# Editing a nanobody against a bacterial head decoration protein

The target, head decoration protein: MAFLDDAVLDSGLSALTGISSPVLHICSAEPTSRSEALSLSLGNKTGITIGSPGDRTGGGRKVTISAITDGEVTATDEATSWAIIDDSKLWAANDLSAPQNVTDGNTFTLPAFDIGIPDPA

The starting nanobody, numbered sequentially like the target: QLQLQESGPGLVKPSETLSLTCTVSGGSSAISYAGWGWIRQPPGKGLEWIGHIYDERDTYYNPSLENRVTISVDTSKNQFSLKLSSVTAADTAVYYCARVRASKSREYYADVRGQGTLVTVSS

Backbone model:
């Protein structure tokens, strides 16, 4: 069985906790670049909270994105994905645990969720 | 609700620069984190995409116009602009400003559009 100390995994996750002005976007499809996250965006929340690395269920390490209760919806569609960006790049993106329909002018909510790095195989 | 309003001179002389401004109002979103563009319709013809800009810097221009067009954003005024240089009578059209998004299939479209402003290029 392969072994990596937590510090190795946490160094990778620290790139996420070190983002100075992170913005979460909800998107109609999963983006693969910053510009695509903007073009697919249905809403956003600035100043999201990314917690310190901790143990991941099932092995590895993770960070937790705090729940969002006041995200701004900017277009009406079905949100299927989230993306975390800053002024320079797309840092992370994935599917939402459940798609949600959003309406321009309303707010969106997301429960807290994790971004993880599993233990090596 | 998001509203877009075009402004600028309705008459421009040949060889000069056409300059339009779009004021973004309504809604709670900042002009940042969105795409903003310009479309025109010459008399008796279909709509022609001019170009758009994301996040004040990532520009996408119609190749047939790219040497003459500049689109820019002023976030402090919630405005974006079109400059089209060296105009001829062929540039006479109704000009629309728009918010530009991509569909799930990554096709660009205008989801909100202004009411349009006629610009005539004439001596």
């Amino acid at each position: 069985m392969a072994f990596l100390d937590d510090a190795v995994l946490d160094s990778g996750l620290s790139a996420l906790t070190g983002i100075s002005s992170p913005v979460l976007h909800i998107c109609s499809a999963e983006p693969t670049s910053r510009s695509e996250a903007l073009s697919l965006s249905l809403g956003n929340k600035t100043g999201i909270t990314i917690g310190s690395p901790g143990d991941r269920t099932g092995g590895g390490r993770k960070v937790t994105i705090s729940a969002i209760t006041d995200g701004e919806v900017t277009a009406t569609d079905e949100a299927t994905s989230w993306a975390i960006i800053d002024d320079s790049k797309l840092w992370a993106a994935n599917d939402l645990s459940a798609p949600q329909n959003v309406t321009d002018g309303n707010t969106f909510t997301l429960p807290a969720f994790d971004i993880g790095i599993p233990d090596p195989a | 609700q998001l509203q877009l309003q075009e402004s600028g001179p309705g008459l421009v002389k040949p060889s000069e620069t056409l300059s339009l401004t779009c004021t973004v109002s309504g809604g709670s979103s900042a002009i940042s984190y969105a795409g903003w563009g310009w479309i025109r319709q010459p008399p008796g013809k279909g709509l022609e995409w001019i170009g758009h800009i994301y996040d004040e810097r990532d520009t996408y221009y119609n190749p047939s116009l790219e040497n003459r067009v500049t689109i820019s954003v002023d976030t402090s005024k919630n405005q974006f602009s079109l400059k089209l240089s060296s105009v001829t009578a062929a540039d006479t059209a109704v000009y629309y400003c728009a918010r530009v998004r991509a569909s799930k299939s990554r096709e660009y479209y205008a989801d909100v559009r202004g009411q349009g402003t006629l610009v005539t290029v004439s001596s």

All structures and effects on binding here are computed predictions, not measurements.

## The CDR1 and CDR3 loops

Binder Y33 rests against target V23, H25, L38 and T46, while binder A102 shares a backbone hydrogen bond with target S39. What does Y33V/A102S do?

Predicted affinity falls, so the starting design remains the baseline. Serine adds a bond to target S39, but valine only grazes the target. Lost packing is the likely cost, though this round does not separate the edits.

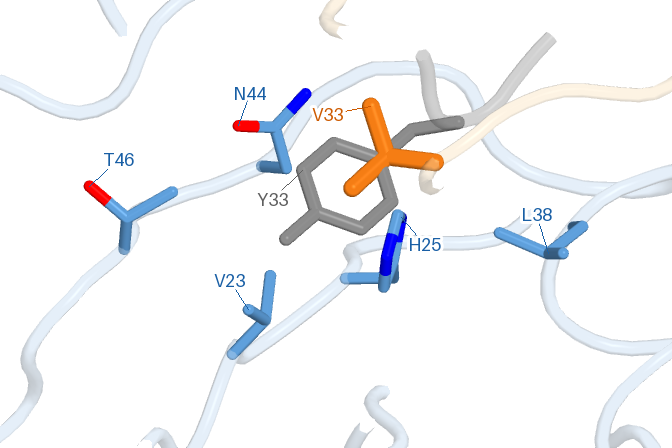
Y33V, with the old side chain gray, the new one orange, and target V23, H25, L38, N44 and T46 blue. Only one of the repeated predictions is pictured each time, with dashes for its possible hydrogen bonds; only those that persist from model to model count as bonds in the text.

Binder A110 has no steady target contact. How does A110Y fare?

Predicted affinity is about unchanged, and the edit is not kept. Tyrosine makes no lasting contact either, which probably explains why its bulk is tolerated.

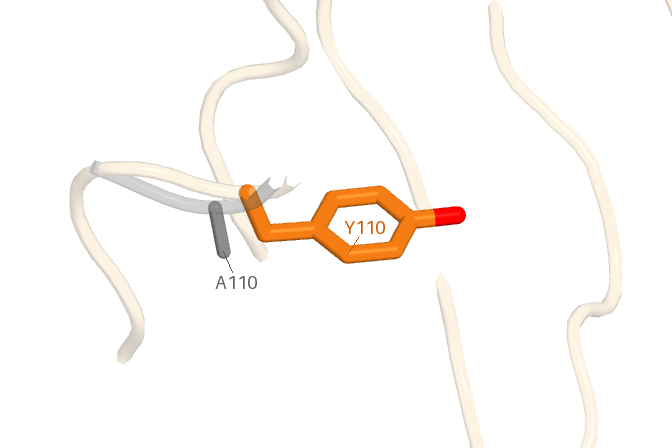
A110Y, with no target residue close enough to draw.

Binder R106 lies against target E36, forms a salt bridge with it and hydrogen-bonds to the target's E30 backbone. What follows from R106Y?

The variant is far inferior by the score and is discarded. It cannot be placed reliably on the target, plausibly because tyrosine lacks the positive charge that suits this acidic patch.

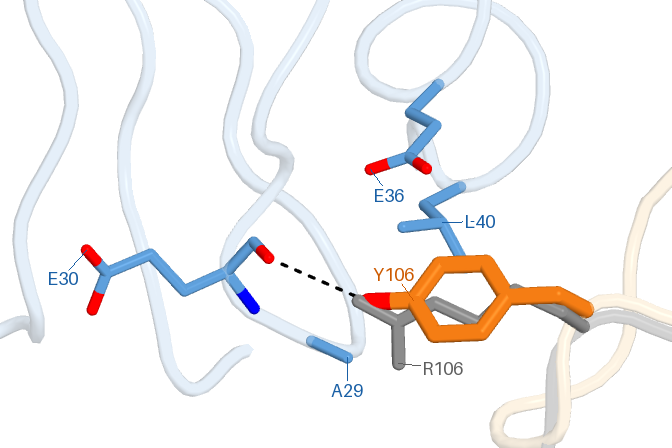
R106Y beside target A29, E30, E36 and L40.

Binder S29 makes a backbone hydrogen bond to target E72. What happens when it changes alongside the same arginine, in S29L/R106N?

Predicted affinity falls steeply, and the baseline stands. Again no dependable binding arrangement emerges. Short, neutral asparagine cannot replace the salt bridge, though S29L may contribute too.

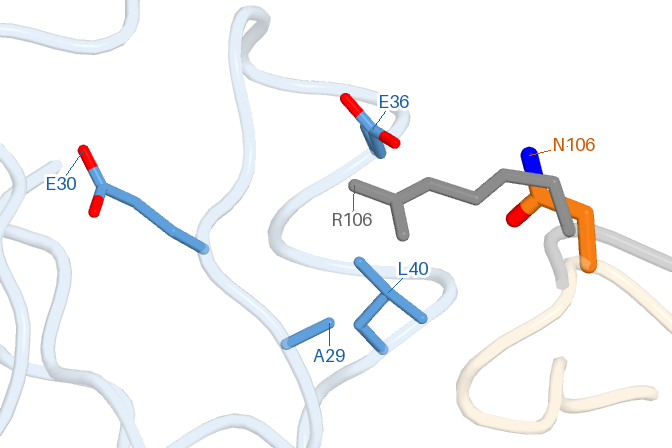
R106N beside target A29, E30, E36 and L40.

Binder Y109 makes no consistent contact with the target. What comes of removing its hydroxyl with Y109F?

Predicted affinity rises, making this the baseline. Phenylalanine has no steady contact either, and binder R101 loses its bond to the target's S41 backbone. The contacts do not explain the gain.

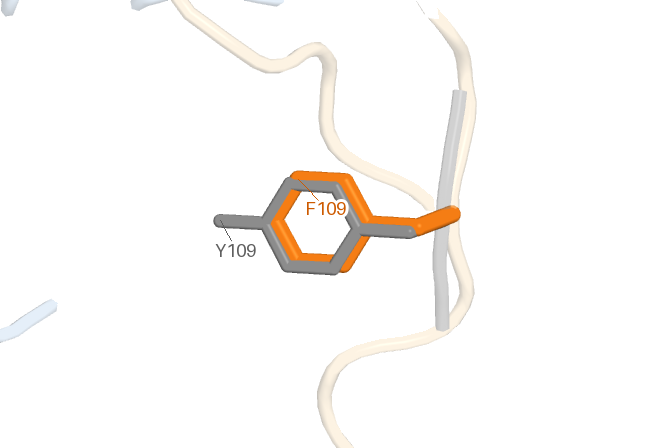
Y109F, with no target residue close enough to draw.

## Around target L38 and T74

Binder Y54 leans on target L38 and S39, and binder R99 hydrogen-bonds to the backbone of target T74. How does Y54T/R99H compare?

It is far inferior by the score and is dropped. Its placement on the target is uncertain. Both shorter side chains may fail to reach their partners, but neither can be singled out.

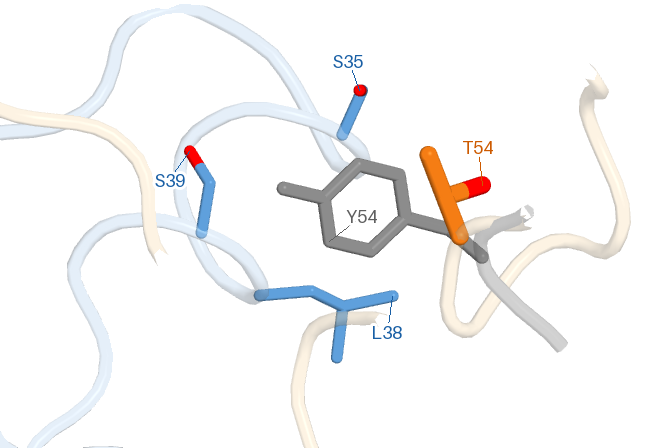
Y54T laid onto the earlier design's pose, with target S35, L38 and S39.

What if R99E alone reverses the charge on the side chain bonding to target T74?

Predicted affinity falls, so arginine stays. Glutamate makes no steady contact, although binder R101 regains its bond to target S41. The target backbone probably needs a hydrogen-bond donor here, which glutamate lacks.

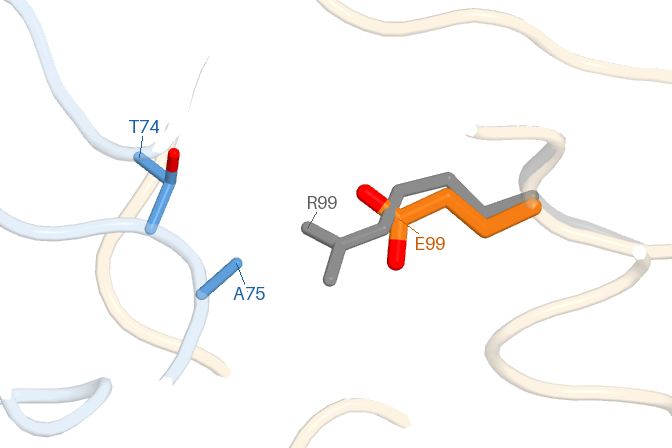
R99E beside target T74 and A75.

Binder S28 hydrogen-bonds to target E72, and binder Y33 still covers target V23, H25, L38 and T46. Where does S28K/Y33N land?

By the score it is inferior, and neither edit is kept. Lysine lies against target E72 without the hydrogen bond, while asparagine only brushes target L38. A small polar residue may suit this partly hydrophobic patch poorly, but either loss could matter.

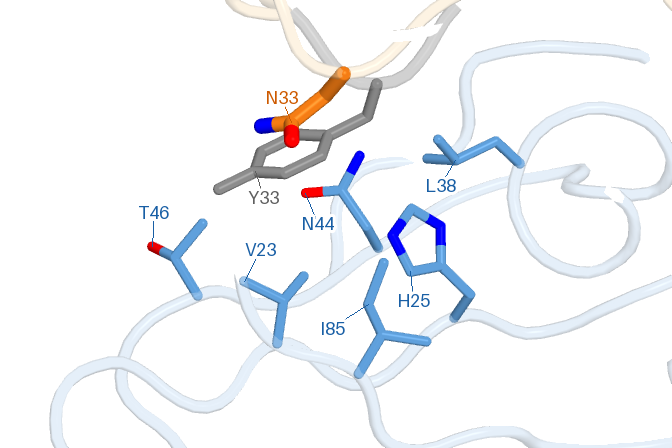
Y33N among target V23, H25, L38, N44, T46 and I85.

Y33L/A110Y replaces that same tyrosine and enlarges an alanine with no steady contact. What is the result?

Predicted affinity rises sharply, and both edits enter the baseline. Leucine settles against target N44, while binder Y110 finds no lasting partner. Binder Y54 now meets target S35 and hydrogen-bonds to target S39, and binder S28 gains a backbone bond to target E72. Binder R57 no longer sits near the like-charged target R34, though binder K104 loses its salt bridge to target E78. These scattered changes suggest that the nanobody seats differently.

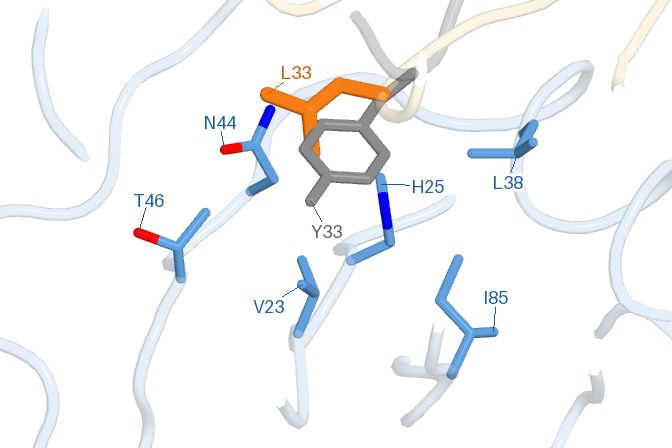
Y33L among target V23, H25, L38, N44, T46 and I85.

Binder R101 rests on target A75. What does the uncharged replacement R101M do?

It is inferior by the score and is set aside. Methionine only skims target S39, S41 and A75, and binder D58 loses a hydrogen bond to target S35. Arginine's reach or polar tip may fit this surface better.

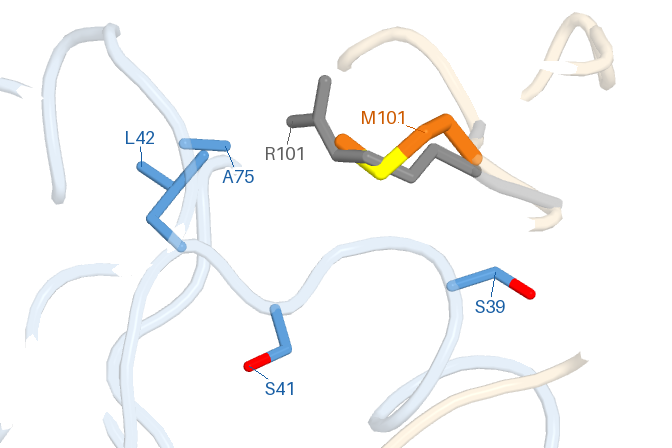
R101M beside target S39, S41, L42 and A75.

Binder L33 sits against target N44. What happens with L33Y, leaving binder Y110 in place?

Predicted affinity falls a long way, so leucine stays. Tyrosine recovers its old contacts, but the new bonds from binder S28 and Y54 vanish, and binder R57 again approaches target R34. This round isolates leucine's contribution: the ring touches more, yet apparently holds the other contacts in a poorer arrangement.

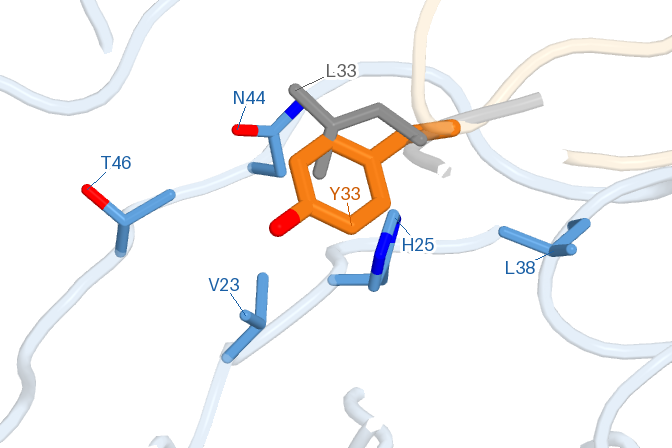
L33Y among target V23, H25, L38, N44 and T46.

Binder G35 and Y60 lightly touch target L38 and S35, respectively. How does G35A/Y60E fare?

The pair is superior by the score and becomes the baseline. Alanine still only grazes target L38, and glutamate has no steady contact. Binder L33 adds packing against target V23 and T46, and binder Y54 gains a backbone bond to target R34, while bonds from binder Y54 to target S39 and binder D58 to target S35 disappear. Subtle repacking may be responsible, with neither edit isolated.

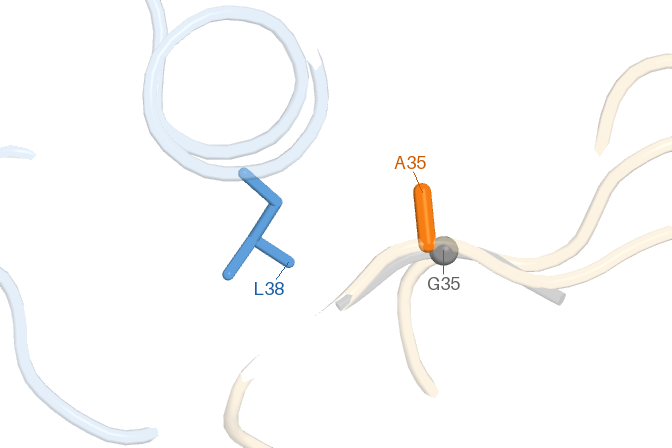
G35A beside target L38.

## CDR3 and the target's acidic residues

Binder R101 contacts target A75, while binder R106 holds target E30 and E36. What does R101K/R106A bring?

Predicted affinity falls, and both arginines stay. Lysine bonds to the target's S41 backbone, but alanine keeps none of R106's contacts. The missing salt bridge is a likely cause, consistent with earlier rounds, although lysine may share the blame.

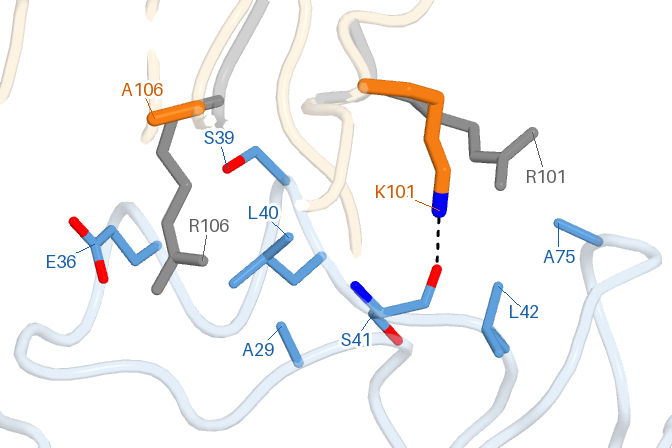
R101K/R106A with target A29, E36, S39, L40, S41, L42 and A75.

Binder A34 brushes target L38. Binder K104 lies against target S28 and A29 and, in this baseline, forms a salt bridge with target E78. What about A34W/K104N?

This variant is inferior by the score, leaving the baseline intact. Tryptophan meets target S41 and T74. Asparagine keeps lysine's packing and hydrogen-bonds to target S28, but loses the salt bridge. Either the added bulk or the lost charge could be responsible.

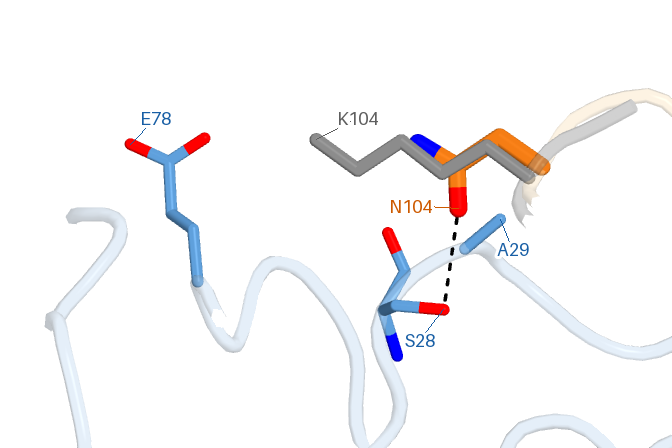
K104N beside target S28, A29 and E78.

What happens when K104A alone removes the lysine that contacts target S28, A29 and E78?

Predicted affinity holds about level, and the baseline keeps lysine. Alanine makes only glancing contact with target S28, A29 and L40. The salt bridge thus seems dispensable, which casts suspicion on tryptophan in the previous round without clearing asparagine.

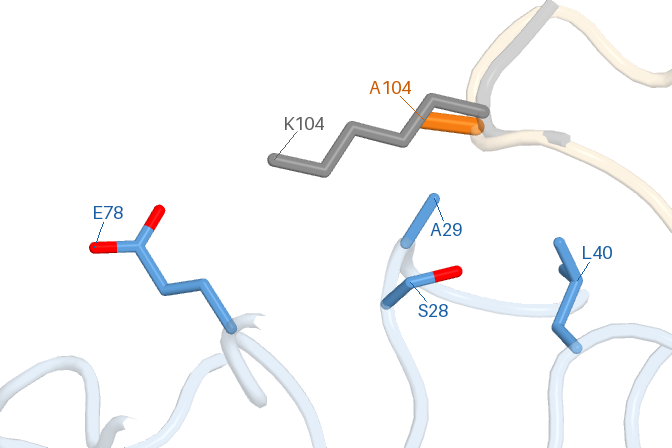
K104A beside target S28, A29, L40 and E78.

## The target helix from S35 to S39

Binder A102 touches target S39 and bonds with it backbone to backbone. What does A102S do alone?

It is roughly equal by the score and is not adopted. Serine keeps the backbone bond and exchanges packing for another hydrogen bond to target S39, apparently an even trade. This points toward Y33V as the first round's liability, though the baseline has since changed.

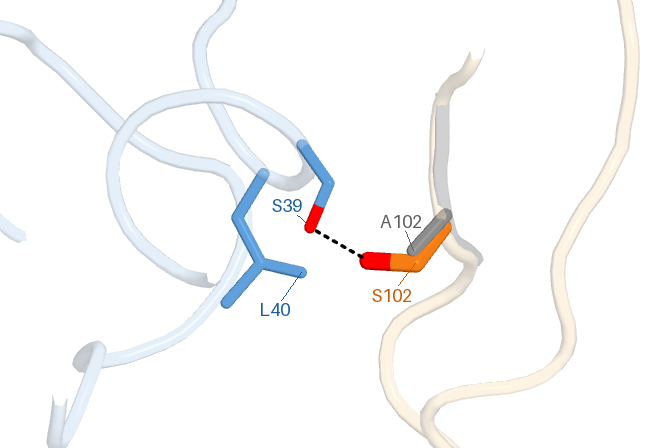
A102S beside target S39 and L40.

Binder Y54 has a backbone bond to target R34 and rests on target S35. How does Y54W compare?

Predicted affinity hardly moves, so tyrosine remains. Tryptophan lies against target S35 and L38 and bonds to the target's S35 backbone and S39. These contacts may merely compensate for the lost bond to target R34.

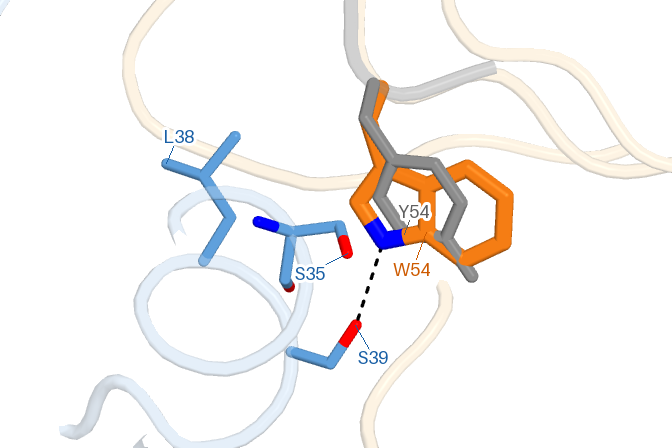
Y54W beside target S35, L38 and S39.

Binder A35 just reaches target L38, and binder D58 just reaches target S35. What follows from A35I/D58K?

Predicted affinity falls, and the pair is dropped. Isoleucine presses against target L38 and S39, while lysine has no steady partner. Binder L33 loses its packing with target N44, and binder Y54 its bond to target R34. Isoleucine may displace its neighbours, though the charge reversal could also matter.

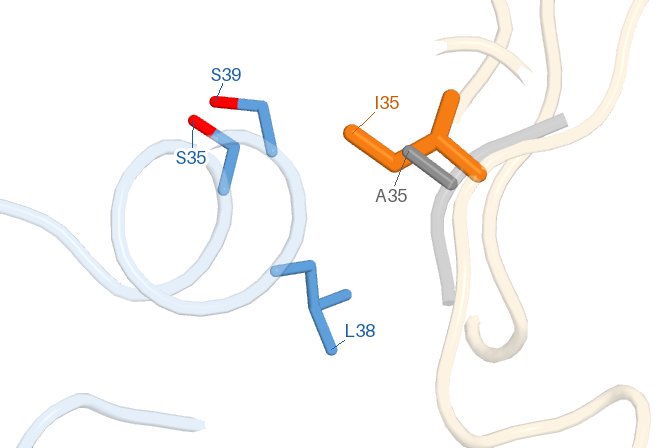
A35I beside target S35, L38 and S39.

## The whole interface

The best design carries Y33L/G35A/Y60E/Y109F/A110Y, and its predicted affinity is far above that of the start.

Its sequence: QLQLQESGPGLVKPSETLSLTCTVSGGSSAISLAAWGWIRQPPGKGLEWIGHIYDERDTEYNPSLENRVTISVDTSKNQFSLKLSSVTAADTAVYYCARVRASKSREYFYDVRGQGTLVTVSS

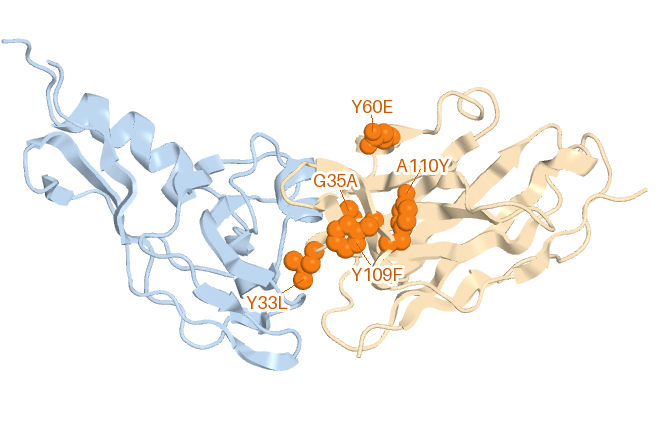
The final complex, with the target pale blue, the binder pale orange and side chains that differ from the start as orange spheres.

The predictions favor arginine at binder position 106 for target E30 and E36, at 99 for the target's T74 backbone, and at 101 against target A75. At binder position 33 they favor leucine, a medium-sized hydrophobic side chain meeting target V23, N44 and T46. Supporting contacts come from binder S28 at target E72, an aromatic residue at 54 against target S35, D55 paired with target R34, and alanine or serine at 102 bonding to the target's S39 backbone. Binder F109 is preferred for no evident contact reason, A35 and E60 are supported only as a pair, and position 104 tolerates alanine.

The predictions argue against replacing those arginines or restoring tyrosine at binder position 33. More tentatively, because the edits came in pairs, they disfavor valine or asparagine at 33 and bulky side chains at 34 and 35, even when that bulk adds contacts.